Binder design against a DUF1822 domain-containing protein from Oscillatoriales

Target sequence: MATFARSGARSGDNEDITPGISRGRTIDLGIQLAGNSVALIVHFTQESENKRNILLQVHPGGGKTYLPPDVELIVFDDTGGVFLEARSRSADNWIQLEFRGEPGERFSVKVALGDASIVEDFVI

Starting minibinder: NTLFDYEDEILKIILNSMLNNPGYGSKSWYEHVFRRVYEYGSKEAKELLKEFVKKYPQFEEIYKSVQ

Predicted complex (target, then binder):
């Protein structure tokens, strides 16, 4: 599980039934994206005792209205296989993937544009 | 390259995106964003949130719920 600033220190003991646990990350893909930066947002929601919903979003950074085209958002399962993917178009404000899993399952997320990419690992 | 709980820069990125297209996030997603803006948002982020709810009144209930 990636470390979230202050998330665990605030609430204490409501984890199993509390609606919505939201966590976010910023990924700066840097200048190699033609001056674009993007934000990767990861949002976990508890749907039942053994099921969580995962929402992944990629937003444009740097005050831009649209993502550059061909930004890829890819989810890999624990075997390294592609499980889900989305690709931005020229007029997309942001892109999203949603799936469900059991606590303890692992997945990886790749955000890419051209030759630049970042991979982040998560535990549900 | 590090994970952050929704810092003000991230909140403004999200709000600007949503002003152009509110998307189809879950209710808990919008509640979390709105609560972070209310509790920790800069003046600019709070103004963006007010503008968002004015433009998309379907979110008014969520907005009120986090006050």
């Amino acid at each position: 599980m990636a470390t979230f600033a202050r998330s665990g220190a605030r609430s204490g003991d409501n984890e199993d039934i509390t609606p919505g646990i939201s966590r976010g990350r910023t990924i700066d893909l840097g200048i190699q994206l033609a001056g674009n930066s993007v934000a990767l947002i990861v949002h976990f929601t508890q749907e039942s005792e053994n099921k969580r919903n995962i929402l992944l979003q990629v937003h444009p950074g740097g005050g831009k209205t649209y993502l550059p085209p061909d930004v890829e958002l890819i989810v890999f399962d624990d075997t390294g296989g592609v499980f889900l993917e989305a690709r931005s178009r020229s007029a997309d404000n942001w892109i999203q993937l949603e799936f469900r899993g059991e606590p303890g399952e692992r997945f990886s997320v790749k955000v890419a544009l051209g030759d630049a990419s970042i991979v982040e690992d998560f535990v549900i | 390259n590090t994970l952050f709980d929704y810092e003000d820069e991230i909140l403004k990125i999200i709000l600007n995106s949503m002003l152009n297209n509110p998307g189809y996030g879950s209710k808990s997603w919008y509640e979390h964003v709105f609560r972070r803006v209310y509790e920790y948002g800069s003046k600019e982020a709070k103004e963006l949130l007010k503008e968002f709810v004015k433009k998309y009144p379907q979110f008014e209930e969520i907005y009120k719920s986090v006050q």

All structures and binding effects described here were computed, not measured.

1. The first mutant combined S17I and W29L. In the binder's first helix, S17 hydrogen-bonded to target H59 and lay against H59 and W94; in its second, W29 contacted target I41, H43, L55 and Q57. Predicted binding was much weaker, with no reliable placement of the binder. Losing either the serine hydroxyl or the aromatic ring could have been responsible.

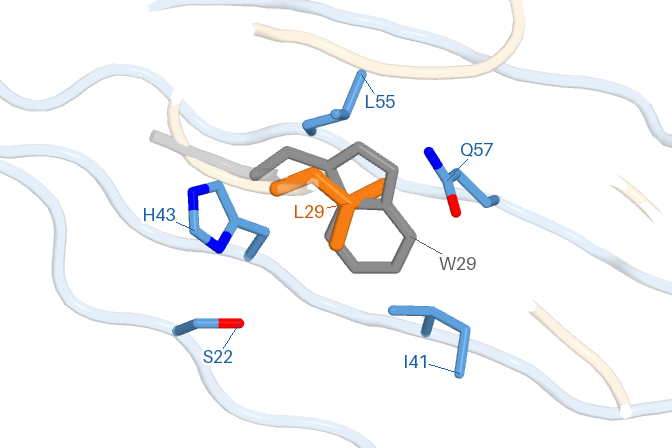
W29L overlaid on the parent pose, with the old side chain gray, the new one orange and target I41, H43, L55 and Q57 blue. Only one of the repeated predictions is pictured each time, with dashes for its possible hydrogen bonds; a bond that most other predictions lack is treated as absent in the text.

2. I13R replaced a first-helix residue resting on target A39, and R36H a second-helix residue with no stable contact. The pair was computed to be highly unfavorable, and the binding mode was uncertain. A long, charged arginine may have suited the small nonpolar alanine poorly, though R36H could have contributed.

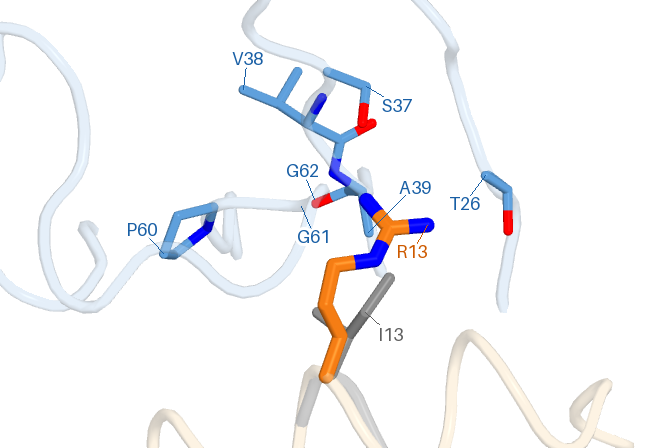
I13R overlaid on the parent pose near target V38, A39 and P60.

3. N1D altered the binder's N-terminal residue, which grazed target E120. It was predicted to be neutral and was not kept. Aspartate made no lasting contact, suggesting that the terminus mattered little; elsewhere, binder W29 lost its contact with target I41.

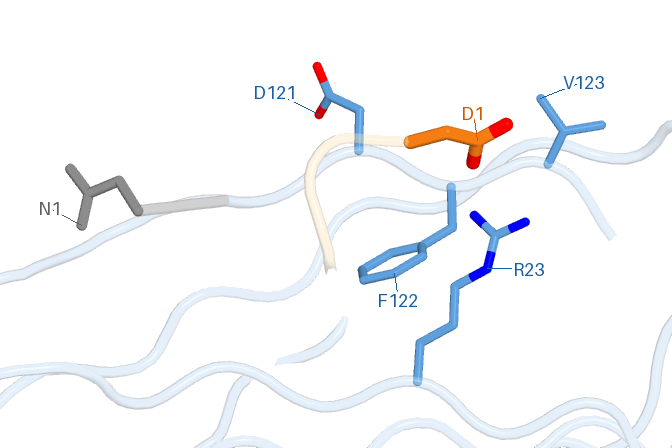
N1D near target R23, D121 and F122.

4. F4M and D5A changed the binder's opening loop, where F4 formed a backbone-to-backbone hydrogen bond with target G24 and D5 brushed target S22 and G24. Predicted binding was weaker. No dependable complex emerged, so the contacts could not show which mutation was responsible.

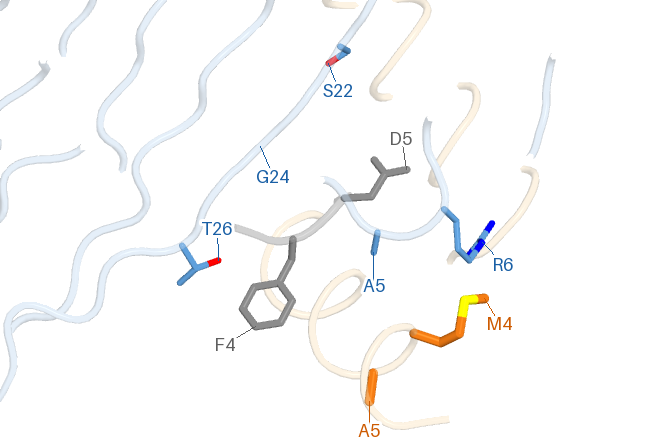
F4M and D5A overlaid on the parent pose near target S22 and G24.

5. S17L, on its own, replaced the serine that met target H59 and W94. The mutation was predicted to be deleterious, and the binder could not be placed with confidence. Leucine cannot supply the side-chain hydrogen bond, and its bulk probably crowded the two rings.

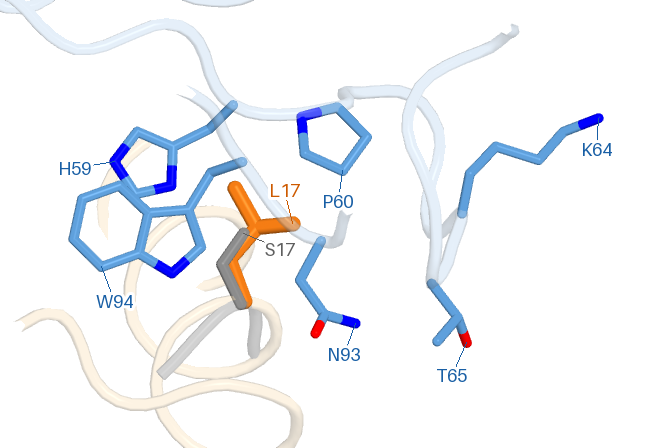
S17L overlaid on the parent pose beside target H59 and W94.

6. S17R put arginine at the same site against target H59 and W94. This was computed to be strongly unfavorable, again without a well-defined complex. Since arginine can donate hydrogen bonds, polarity alone seemed insufficient, and size was the likelier shared problem.

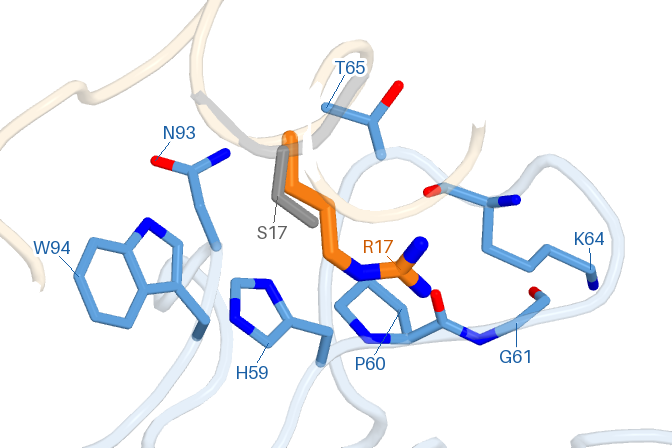
S17R overlaid on the parent pose among target H59, N93 and W94.

7. W29F reduced the aromatic side chain lying on target I41, H43, L55 and Q57. Predicted binding was stronger, and the mutant became the parent sequence. F29 retained H43, L55 and Q57 as the binder shifted. Binder S17 gained target P60, while F4 lost its bond to target G24 and Y6 left target S22 and R23. The smaller ring may have settled more comfortably on the target's strands.

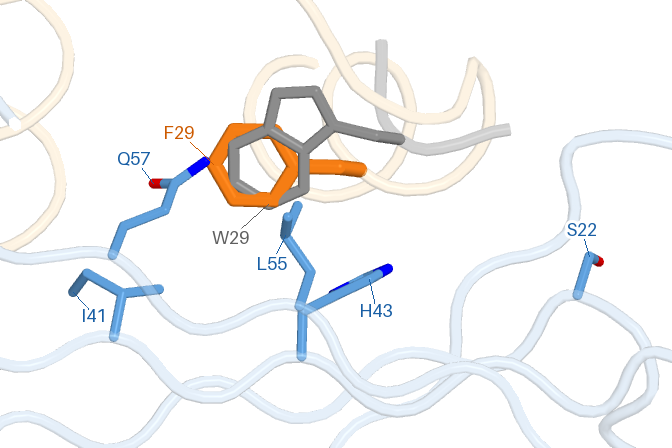
W29F against target I41, H43, L55 and Q57.

8. Y6N changed a loop residue now without a stable partner, and H32N a second-helix residue that hydrogen-bonded to target T26 and touched target H43. Together they were predicted to be neutral, and neither was retained. N32 kept only the T26 bond. The binder moved, gaining contacts from I10 to target L29, from the F29 backbone to target H43, and from R36 to target D28 as a salt bridge, while I14 left target H59. Gains and losses perhaps cancelled.

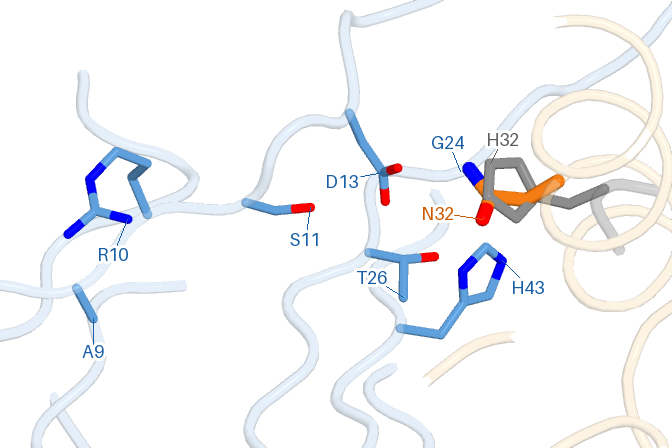
H32N near target T26 and H43.

9. D5P placed proline in the opening loop, at a position with no persistent target contact. Predicted binding was far weaker, and no trustworthy arrangement was found. Direct contacts did not explain this. Aspartate may have helped shape the loop, while proline restricts the backbone and removes its amide hydrogen.

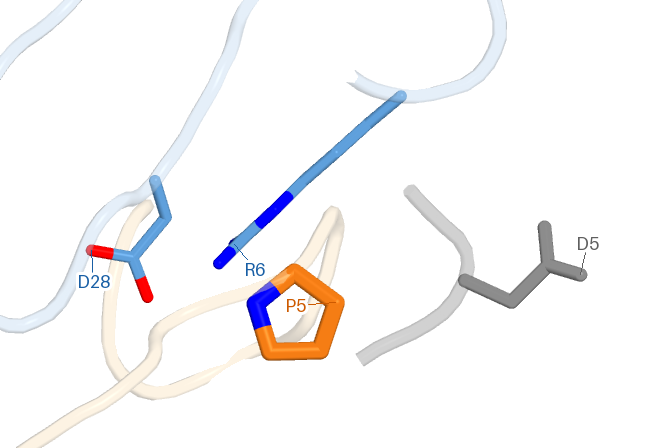
D5P overlaid on the parent pose near target R6 and D28.

10. S26P placed proline just before the second helix, where serine lightly touched target H43 and T45. It was computed to be favorable and entered the parent sequence. The binder repositioned, with P26 against target L55. The ring plausibly offered a nonpolar surface to that leucine while steadying the loop.

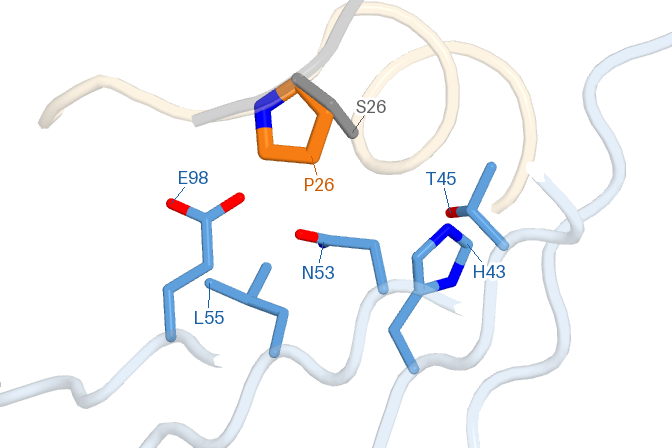
S26P near target H43, T45 and L55.

11. I14V shortened a first-helix side chain in contact with target I41 and H59. The change was predicted to be deleterious. Valine reached both partners, but the binder shifted, suggesting that the extra carbon of isoleucine had helped fill this space.

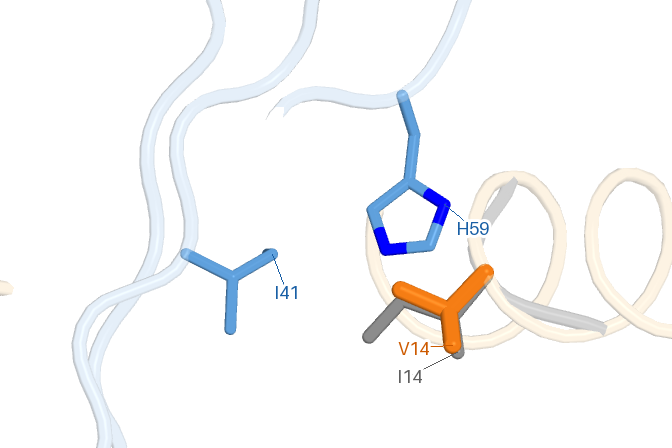
I14V beside target I41 and H59.

12. N20H and P26F came together. Binder N20, at the end of the first helix, skimmed target T65 and N93, and P26 rested on target L55. Predicted binding was weaker. H20 made fuller contact with T65 and N93, whereas F26 traded L55 for target N53. Losing the proline was a plausible cause, but the histidine could not be excluded.

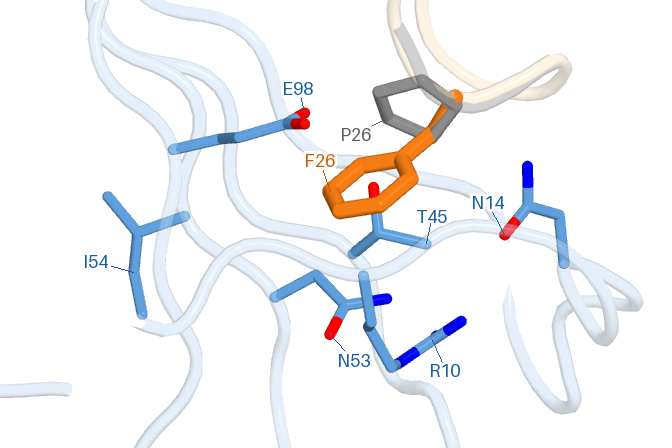
P26F near target T45, N53 and E98.

13. I13Y replaced the isoleucine lying against target A39 and H59, and H32Q a histidine now only grazing target H43. The combination was computed to be very unfavorable and left the binder's position unresolved. Tyrosine may have been too large for the site, although its effect was not isolated.

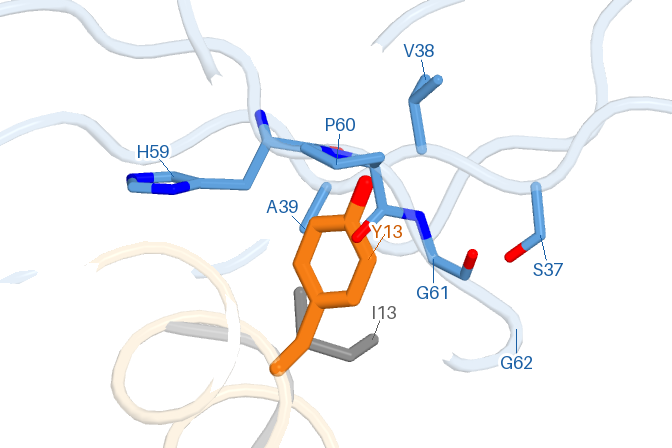
I13Y overlaid on the parent pose near target A39, H59 and P60.

14. Y6Q and E7R altered neighboring loop residues, neither in regular contact with the target. Predicted binding was much weaker. The new side chains also found no partners. In a shifted complex, binder Y24 met target Q96, P26 met target T45, and R36 formed a salt bridge with target D28. These gains did not explain the result; the charge reversal may have disturbed the binder's loop.

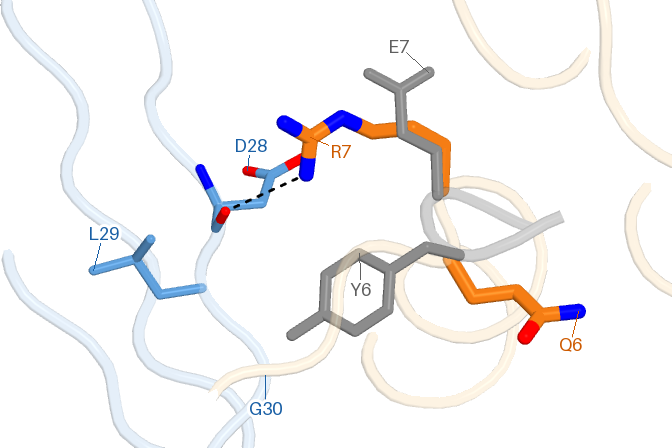
Y6Q and E7R with target D28, L29 and G30.

15. I13M was paired with S28F. Binder I13 touched target A39 and H59, and S28, in the second helix, hydrogen-bonded to target H43 and T45. The mutant was predicted to be strongly deleterious and gave no reliable binding mode. Phenylalanine adds bulk and lacks the hydroxyl, and methionine is more flexible than isoleucine; either could have mattered.

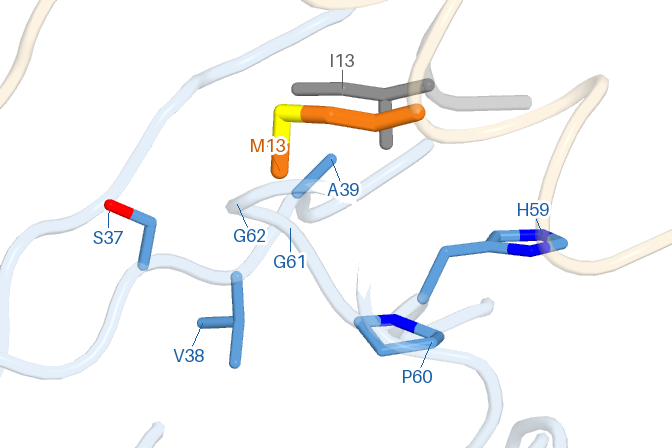
I13M near target A39, H59 and P60.

16. Y6F removed the hydroxyl from a loop residue without a steady contact, and N20Q lengthened the amide that brushed target T65 and N93. The pair was predicted to be beneficial, and both joined the parent sequence. F6 lay against target S22, R23 and I41, and Q20 engaged T65 and N93 more fully. Binder L3 also gained target G24, and I10 gained target R25. Easier burial of the ring, longer reach of the amide, or both may have helped.

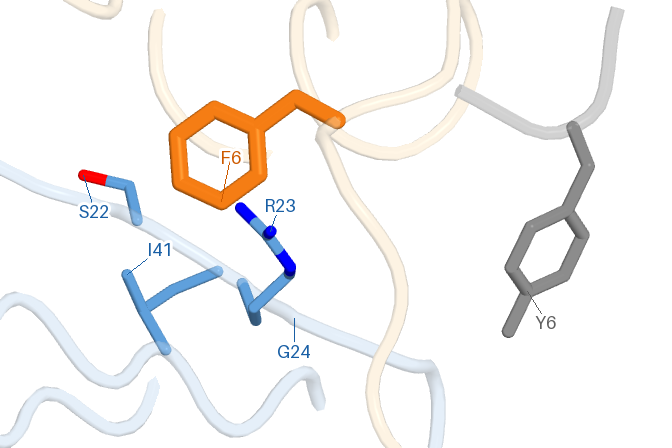
Y6F beside target S22, R23 and I41.

17. F4E introduced a charge at the loop residue whose backbone was again hydrogen-bonded to target G24. Predicted binding was essentially unchanged, and the parent sequence kept F4. E4 preserved the bond, consistent with a position that acted mainly through its main chain.

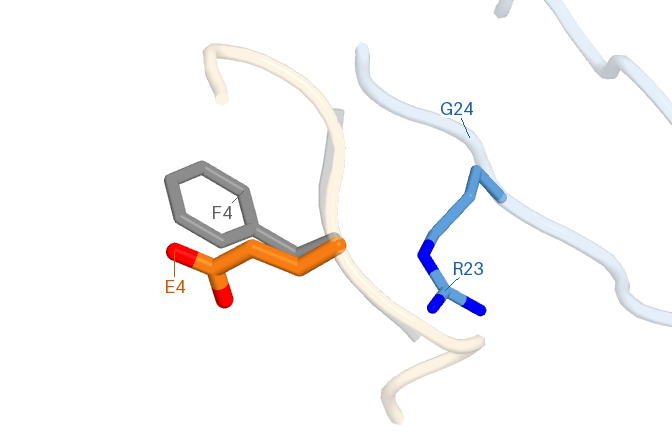
F4E beside target R23 and G24.

18. S17N substituted an amide for the serine that bonded to target H59 and lay against H59 and W94. It was computed to be highly unfavorable. N17 kept those contacts and added target N93, but binder I13 lost target A39, Q20 lost target T65, and N21 lost its backbone hydrogen bond with target W94. Even modest extra bulk apparently pushed neighboring contacts apart.

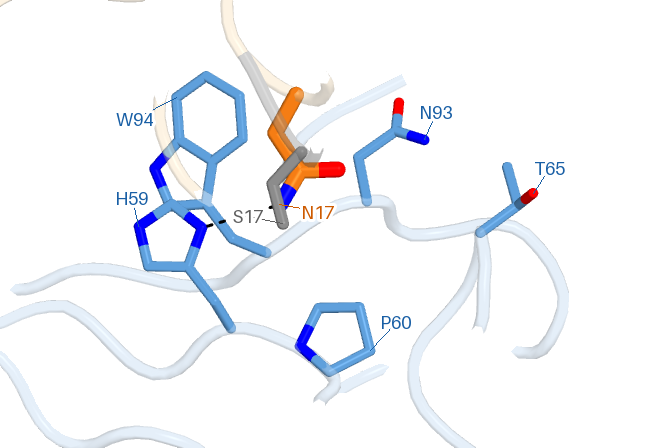
S17N among target H59, T65, N93 and W94.

The best design was mutant 16, carrying Y6F, N20Q, S26P and W29F. Its predicted binding was far stronger than that of the starting design, and its interface was modelled with confidence.

Final sequence: NTLFDFEDEILKIILNSMLQNPGYGPKSFYEHVFRRVYEYGSKEAKELLKEFVKKYPQFEEIYKSVQ

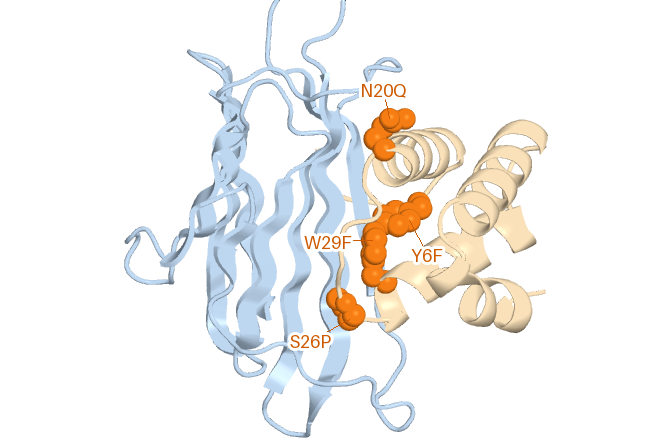
The final complex, with the target pale blue, the binder pale orange, and Y6F, N20Q, S26P and W29F as orange spheres.

For this target, the predictions favored closely fitted nonpolar side chains across its strands. Binder position 29 did better with phenylalanine than tryptophan over target I41, H43, L55 and Q57, position 26 with proline than serine beside target L55, and position 14 with isoleucine than valine against target I41 and H59. Position 17 called for a small hydrogen-bonding serine at target H59 and W94; every larger replacement came with weaker predicted binding.

The predictions also favored binder F6 against target S22, R23 and I41, I13 against target A39 and H59, Q20 against target T65 and N93, and S28 bonded to target H43 and T45, although this evidence came only from paired mutations. Backbone hydrogen bonds linked binder F4, N21 and Y24 to target G24, W94 and Q96, respectively, and positions 1 and 4 each tolerated an acidic side chain. The predictions argued against enlarging S17, shortening I14 or placing proline at position 5, and more tentatively against long or bulky replacements at 13, 26 and 28 and charge reversal at 7.